The target is phosphatidylethanolamine N-methyltransferase / phosphatidyl-N-methylethanolamine N-methyltransferase from Phyllobacteriaceae.

Target sequence: MLELGPGTGVITKAILATGIAPEKLICVEFSPEFVGHLRANYPGVNIIQGDAFNLDDTLSDKRDTVFDSIISGVPLLNFPVHQRVAYIEDLLARLPAGRPVVQLTYGPKSPVPPGLGNYTVEHFDFILRNIPPTQLWIYRRAHAS

Starting minibinder: SERERRERRIRETKRRLREVARRYREAVREAEESGGTEEEQEIISELENEIYILIVRLVRLLP

Co-folded model of the target and the binder:
């Protein structure tokens, strides 16, 4: 499993609580303060300090890993839209065909708009629409290739 | 079939998320009216943790 932008590790804790062994989880975090916190609180988890927008470099020898699941907490609205599109397309390429990337946000809009790349977007449903702080966005590759 | 079992587990996880989300919204509303006691903040934190666990469970089930 790959987690991007775990911050203080709220989702990291939830991932481990579902029974994933810590060594099966890779977390990419940019902030050295958050990296220090995550390593102290989640021993055995693969915490990589790096840029989630450059995963070939950040993942290094793990760059060709095909993940079973990807969850992202990166605050994408802070970045230009073309960079958000490239980010989602890159993540989708690291999953088996048809498997989704799940993006968490705190806002009402999809952080990566539909129609700008090779993906579909769905809001994860009425269950989460009115629950602060988290909205769930599901991205899937639109066409197999 | 395995597909039918997965779909059932997804529906059950969504139903439980809906229930916990209702309890979370009620707890937040009560805390806003009372000024947010320590007990109310603990209940909100526990419900929030349960929501995130259910979200991750659902992510692992999605086809």
């Amino acid at each position: 499993m790959l987690e991007l932008g775990p911050g203080t590790g709220v989702i990291t804790k939830a991932i481990l609580a579902t029974g994933i062994a810590p060594e099966k989880l890779i977390c990419v975090e940019f902030s050295p303060e958050f990296v220090g916190h995550l390593r102290a609180n989640y021993p055995g988890v693969n915490i990589i300090q790096g840029d989630a927008f450059n995963l070939d470099d950040t993942l290094s020898d793990k760059r060709d890993t095909v993940f079973d699941s990807i969850i992202s907490g990166v605050p994408l609205l802070n970045f230009p839209v073309h960079q958000r599109v490239a980010y989602i397309e890159d993540l989708l390429a690291r999953l088996p065909a048809g498997r989704p990337v799940v993006q968490l946000t705190y806002g009402p809009k999809s952080p990566v708009p539909p129609g700008l790349g090779n993906y579909t977007v769905e809001h994860f449903d009425f269950i989460l629409r009115n629950i602060p702080p988290t909205q769930l966005w599901i991205y899937r590759r639109a066409h197999a290739s | 079939s395995e597909r039918e079992r997965r779909e059932r587990r997804i529906r059950e996880t969504k139903r439980r998320l809906r229930e916990v989300a209702r309890r979370y919204r009620e707890a937040v509303r009560e805390a806003e009216e009372s000024g947010g006691t320590e007990e109310e903040q603990e209940i909100i934190s526990e419900l929030e943790n349960e929501i995130y666990i259910l979200i991750v469970r659902l992510v692992r089930l999605l086809p």

All structures and outcomes here are computed rather than measured, and each effect comes from comparing predicted interfaces.

## Round 1: Arg18

What does R18V do in the binder's first helix?

Prediction: The modelled interface holds level, and the edit is dropped. Valine rests against the target's Ile127 just as arginine does, suggesting that this contact needs only a little nonpolar surface and no charge.

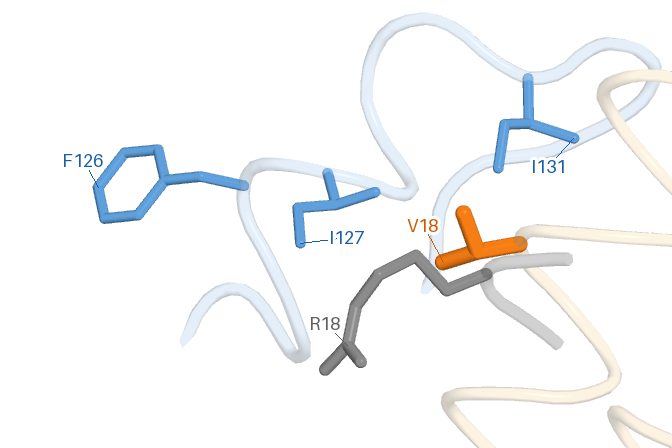
R18V near the target's Phe126, Ile127 and Ile131, with the old side chain in gray, the new one in orange and target residues in blue. The close-ups each come from a single predicted structure, whose polar contacts are dashed; the text follows the consensus of the predictions, so the two can differ.

## Round 2: Leu62

How does L62Y fare in the binder's C-terminal tail?

Prediction: It scores below the parent sequence and is discarded. Tyrosine keeps leucine's contact with the target's Pro100, reaches Ile138 and Arg140, and hydrogen-bonds to Glu122. However, the backbone hydrogen bond from binder Pro63 switches from target Arg140 to Arg99, so the ring may be displacing the tail.

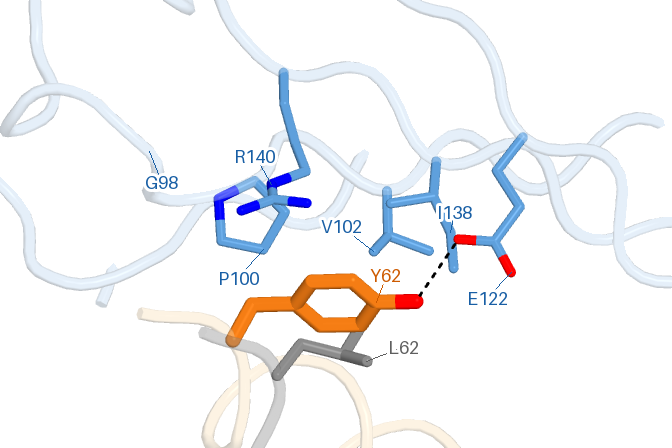
L62Y with the target's Pro100, Glu122, Ile138 and Arg140.

## Round 3: Glu48, Ile55 and Val59

What happens with E48H, I55L and V59T along the binder's second helix?

Prediction: Computed binding goes down, so none is kept. His48 gains a hydrogen bond to the backbone of target Pro132. Leu55 still meets the target's Leu128 and Leu136, and Thr59 its Val102. A changed shape or a hydroxyl may suit these greasy partners poorly, though the edits cannot be judged separately.

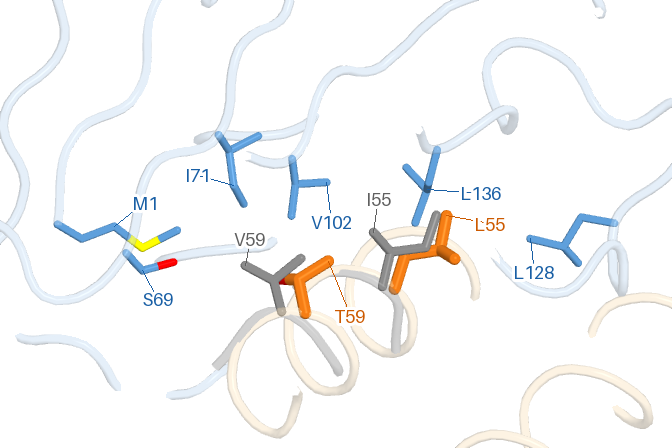
I55L and V59T with the target's Val102, Leu128 and Leu136.

## Round 4: Tyr24, Ile51 and Ile55

Where do Y24H, I51E and I55A leave the design?

Prediction: It comes out behind, and the parent sequence stays. Binder Tyr24 lies against the target's Ile131 and hydrogen-bonds to the Pro132 backbone, while histidine does neither. Glu51 only grazes target Leu128, and Ala55 gives up most of isoleucine's contact with the target's Leu128 and Leu136. Thinner hydrophobic packing is the likely shared cost.

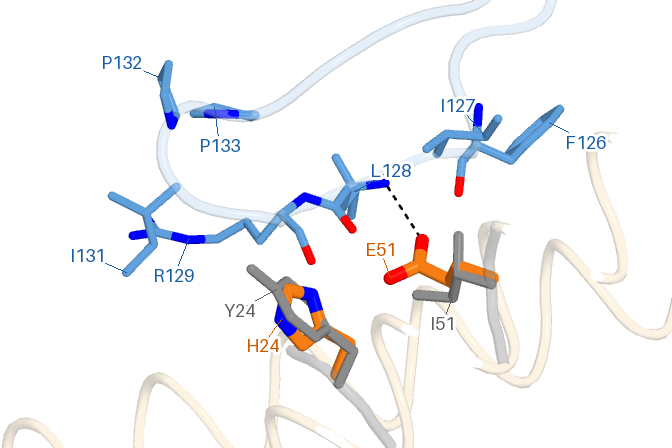
Y24H and I51E with the target's Leu128, Ile131 and Pro132.

## Round 5: Glu48, Ile51 and Leu58

What is the combined effect of E48D, I51M and L58N?

Prediction: The modelled interface deteriorates sharply, and all are dropped. In the binder's second helix, Met51 makes fuller contact with target Ile131, while Asp48 loses a faint touch on target Pro133. Asn58 puts a polar amide where leucine meets the target's Phe124. That mismatch could contribute, as could the weak helix preference of aspartate and asparagine.

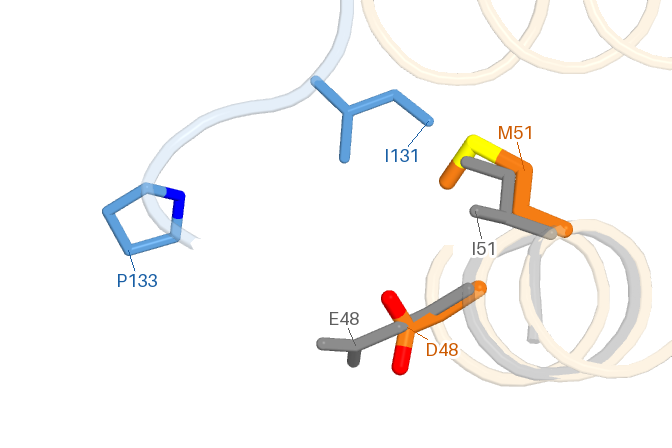
I51M and E48D with the target's Ile131 and Pro133.

## Round 6: Lys14

How does the binder's first helix take K14W?

Prediction: The predicted effect is negative, so lysine stays. It lies along the target's Phe124 and Ile127 and forms a salt bridge with Asp125. Tryptophan contacts target Phe124 and Phe126 instead, and the aromatic packing apparently fails to replace what the flexible, charged chain provides.

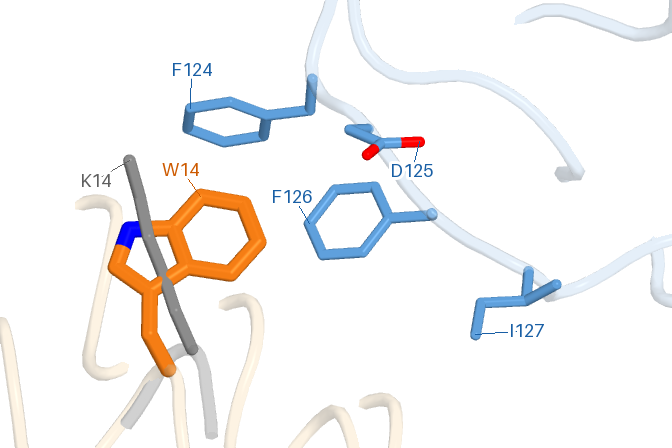
K14W with the target's Phe124, Asp125, Phe126 and Ile127.

## Round 7: Val56

What comes of V56L in the binder's second helix?

Prediction: Computed binding goes down steeply, and the edit is rejected. Valine nestles against Ala14, Ile15 and Thr18 on a target helix. Leucine keeps these and reaches target Ile71, but binder Arg60 loses its hydrogen bonds to target Thr18, and binder Leu62 leaves target Pro100. The longer side chain probably wedges this end of the binder away.

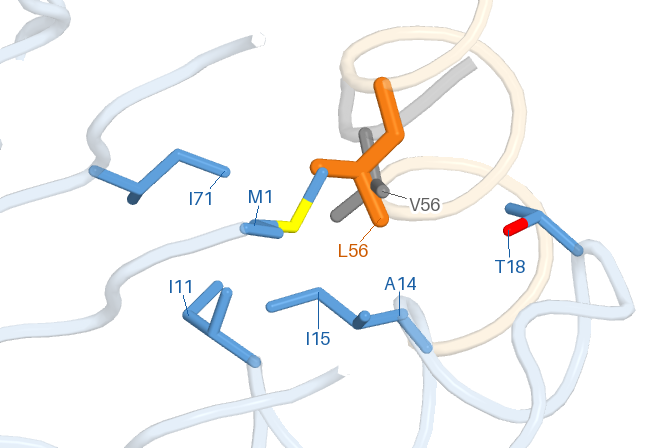
V56L with the target's Ala14, Ile15, Thr18 and Ile71.

## Round 8: Asn49

What does N49H change?

Prediction: The modelled interface improves, and this design becomes the parent sequence. Asparagine, in the binder's second helix, only brushes the target's Lys13, whereas histidine settles against it. The ring plausibly offers lysine's long chain a broader surface while remaining polar. The gain comes even though binder Arg60 loses its hydrogen bond to the backbone of target Thr18.

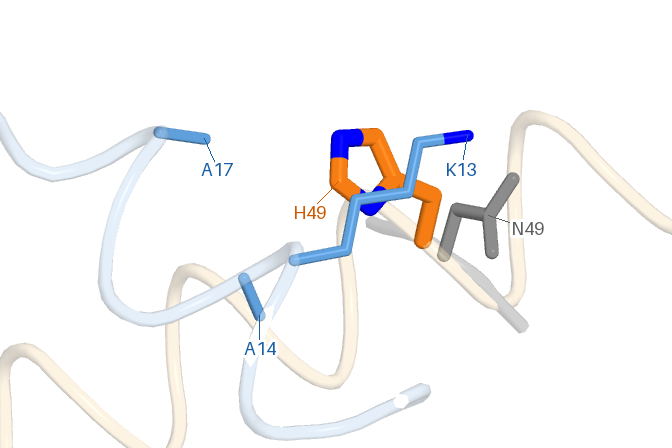
N49H with the target's Lys13, Ala14 and Ala17.

## Round 9: Leu17

Does L17I make a difference in the binder's first helix?

Prediction: It scores about the same as the parent sequence and is not kept. Leucine contacts the target's Ile127 and Leu128, while isoleucine meets Phe124 and Phe126. Binder Ile55 also loses target Leu128. One set of hydrophobic contacts seems to substitute for another along this target loop.

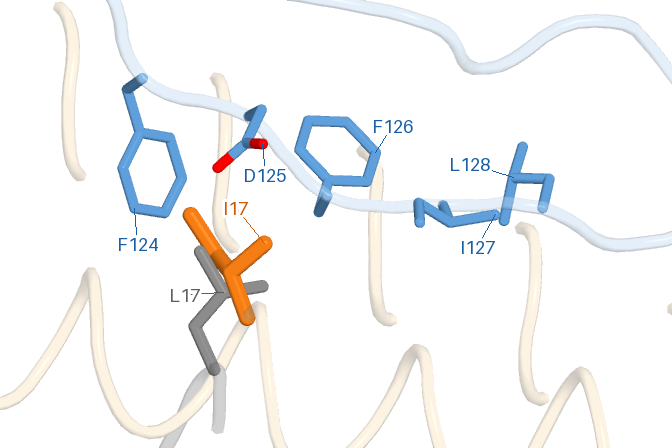
L17I with the target's Phe124, Phe126, Ile127 and Leu128.

## Round 10: Lys14, Leu17 and Ile55

How do K14L, L17R and I55Y fare together?

Prediction: They come out far behind and are discarded. Binder Leu14 loses lysine's contact with target Phe124. Arg17 trades packing on the target's Ile127 and Leu128 for a salt bridge with Asp125, and Tyr55 keeps target Leu136 but swaps Leu128 for Phe124. The new charge pair seems a poor exchange for this disturbed packing, though no single edit can be blamed.

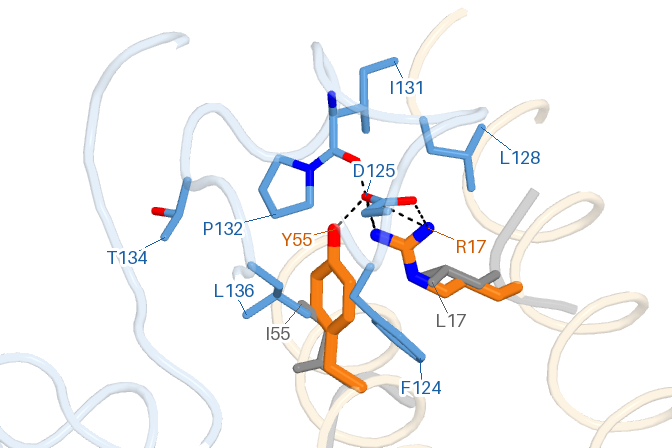
I55Y and L17R with the target's Phe124, Asp125, Leu128 and Leu136.

## Round 11: Glu48, Tyr52 and Arg57

What follows from E48R, Y52N and R57K in the binder's second helix?

Prediction: Computed binding goes up, and all three enter the parent sequence. Glu48 has no stable partner, whereas arginine hydrogen-bonds to the backbone of target Pro132. Asn52 keeps tyrosine's contact with target Ile11 but loses Val10 and the hydrogen bond to Thr134. Lys57, like the arginine it replaces, only skims target Thr18, and binder Arg60 regains its bond to that residue's backbone.

Arginine's reach and the smaller residue at 52 may let the helix sit better. The Pro132 bond is no guarantee, since His48 also makes it in round 3.

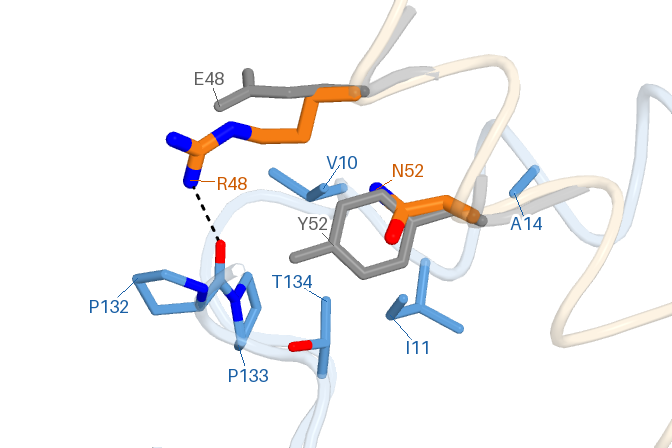
Y52N and E48R with the target's Val10, Ile11, Pro132 and Thr134.

## Round 12: Lys14, Leu17 and Lys57

What do K14Q, L17S and K57E do to the interface?

Prediction: It deteriorates in the model, and the parent sequence stands. Binder Gln14 has only a loose hold on target Phe124, Ser17 meets target Phe126 instead of Leu128, and Glu57 stays marginal. Binder Arg18 and Arg25 also lose contacts with the target's Ile127 and Arg129. Shorter polar side chains may cover this largely hydrophobic loop less well.

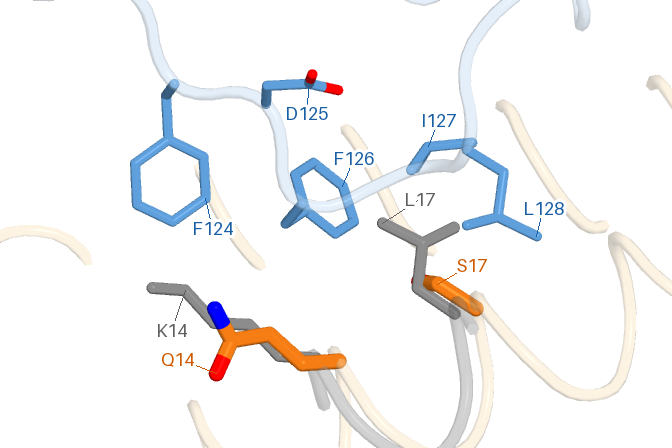
K14Q and L17S with the target's Phe124, Phe126 and Leu128.

## Round 13: Ile53

What is the effect of I53V in the binder's second helix?

Prediction: Computed binding is essentially unchanged, and isoleucine stays. Valine keeps the target's Ala14 but no longer reaches Ala17, and binder His49 slips off target Ala14. These small contacts appear to be dispensable.

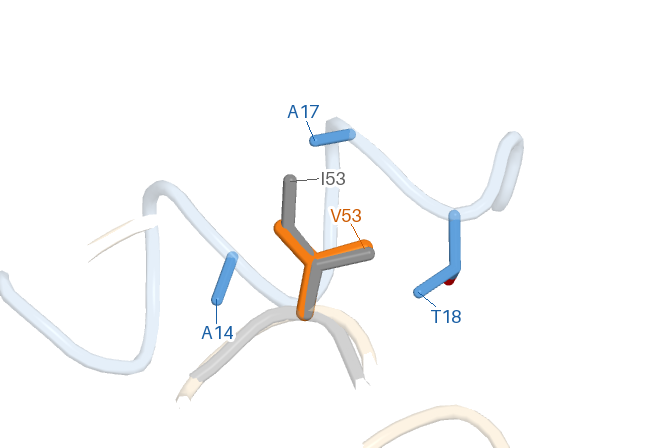
I53V with the target's Ala14, Ala17 and Thr18.

## Round 14: Val56, Leu62 and Pro63

How does the binder's C-terminal end respond to V56T, L62F and P63Q?

Prediction: The design scores below the parent sequence, which is retained. Thr56 loses target Ala14 and brings a hydroxyl to valine's site. Phe62 extends from the target's Pro100 to Val102, Phe124 and Ile138, while Gln63 preserves the backbone hydrogen bond to target Arg140. As in round 2, a ring at 62 adds contacts without a predicted gain, although Thr56 could account for the loss here.

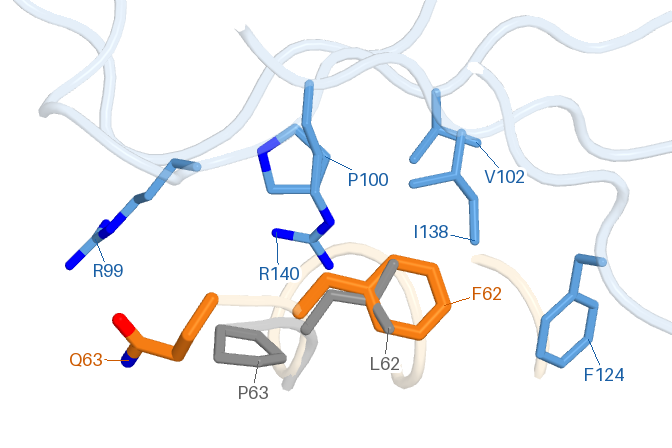
L62F and P63Q with the target's Pro100, Phe124, Ile138 and Arg140.

## Round 15: Leu17

What does L17I do in the current parent sequence?

Prediction: The effect is again neutral, and leucine remains. Isoleucine contacts target Phe126 in place of Leu128. Binder Arg18 leaves target Ile127, and binder Arg25 loses its hydrogen bonds to the backbone of the target's Ile127 and Arg129. Those same losses are therefore unlikely to explain round 12 by themselves.

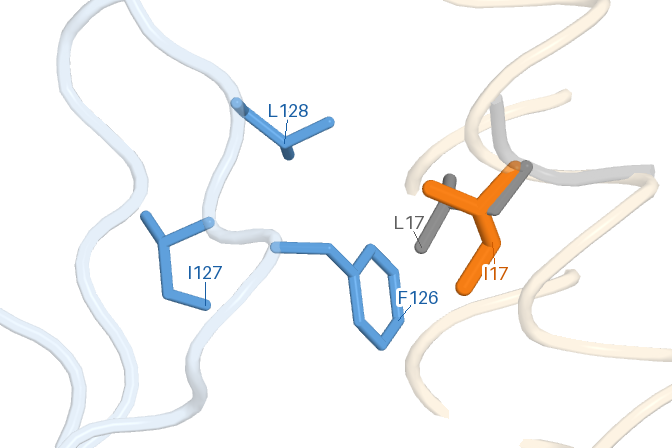
L17I with the target's Phe126, Ile127 and Leu128.

## Round 16: Leu58

How does L58Y compare in the binder's second helix?

Prediction: It comes out roughly even and is not adopted. Tyrosine keeps leucine's contact with target Phe124 and adds Ile138, while binder His49 loses target Ala14. There seems to be room for a ring here, but no clear reward for it.

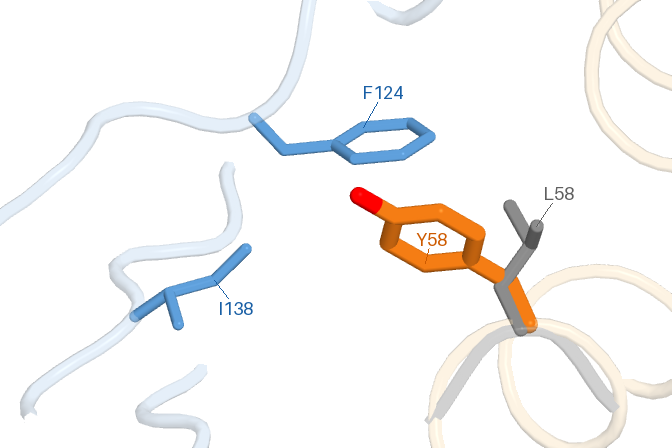
L58Y with the target's Phe124 and Ile138.

## Round 17: Arg25

What happens with R25G in the binder's first helix?

Prediction: Computed binding hardly moves, and the parent sequence is kept. Glycine gives up arginine's hydrogen bonds to the backbone of the target's Ile127 and Arg129, along with most of its contact with Ile131. Binder Leu17 and Arg18 now meet target Phe126, which may compensate, but the contacts do not fully explain the tolerance.

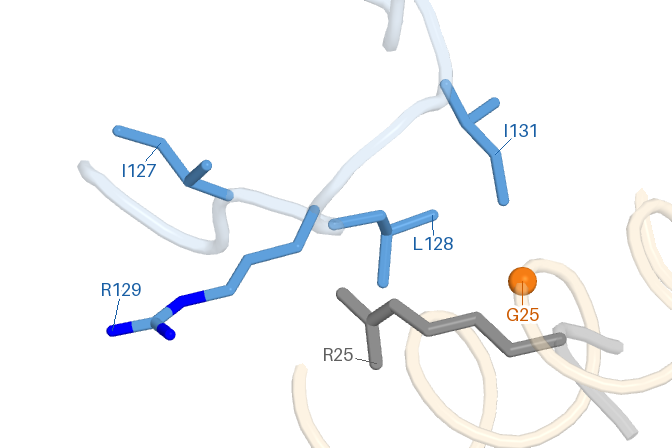
R25G with the target's Ile127, Arg129 and Ile131.

## Round 18: Lys14, Ile53 and Val59

What is the result of K14R, I53Q and V59M?

Prediction: The predicted effect is strongly negative, and none is carried forward. Binder Arg14 exchanges packing on target Phe124 for a salt bridge with Asp125. Gln53 still meets the target's Ala14 and Ala17, and Met59 its Ile71 and Val102. Binder His49 loses target Ala14, and binder Arg60 its bond to the backbone of target Thr18. Methionine may crowd valine's site, but these modest shifts leave the size of the drop unexplained.

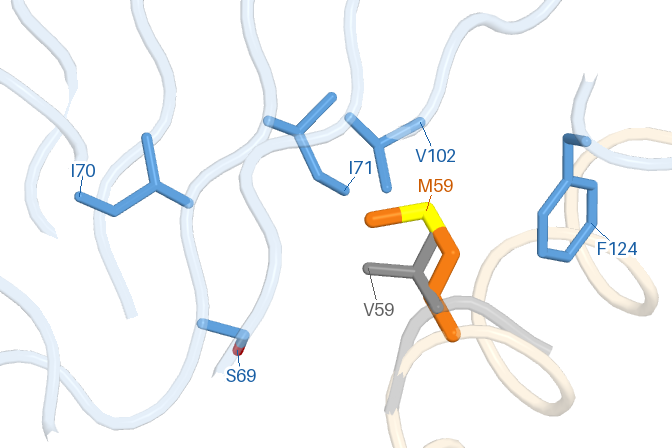
V59M with the target's Ile71, Val102 and Phe124.

## What the predictions favor

The best design comes from round 11 and carries E48R, N49H, Y52N and R57K. It scores far above the starting design, with a confidently predicted interface.

Final sequence: SERERRERRIRETKRRLREVARRYREAVREAEESGGTEEEQEIISELRHEINILIVKLVRLLP

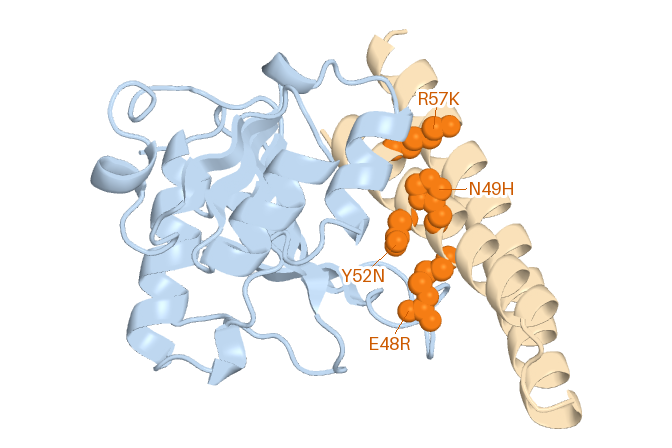
The final complex, with the target in pale blue, the binder in pale orange and side chains that differ from the start as orange spheres.

The predictions favor compact hydrophobic side chains along the binder's second helix. Val56 fits against the target's Ala14, Ile15 and Thr18, and leucine there is very costly. Ile55 covers target Leu128 and Leu136, and Val59 covers target Ile71 and Val102, though the evidence for both comes from combined edits. Binder position 58 accepts leucine or tyrosine against target Phe124, and position 53 accepts isoleucine or valine.

Around this core, the models prefer histidine at binder position 49, against target Lys13. Arg48, bonded to the target's Pro132 backbone, is favored as a set with Asn52 and Lys57. The best design also retains Arg60 at target Thr18 and Tyr24 at target Ile131. In the first helix, lysine is preferred at 14 and leucine or isoleucine at 17, while 18 and 25 are forgiving.

The predictions argue against extra bulk at binder positions 56 and 62 and, less directly, against polar groups in the hydrophobic core or trading packing for a salt bridge to target Asp125. On this target, a close fit appears to matter more than a longer list of contacts.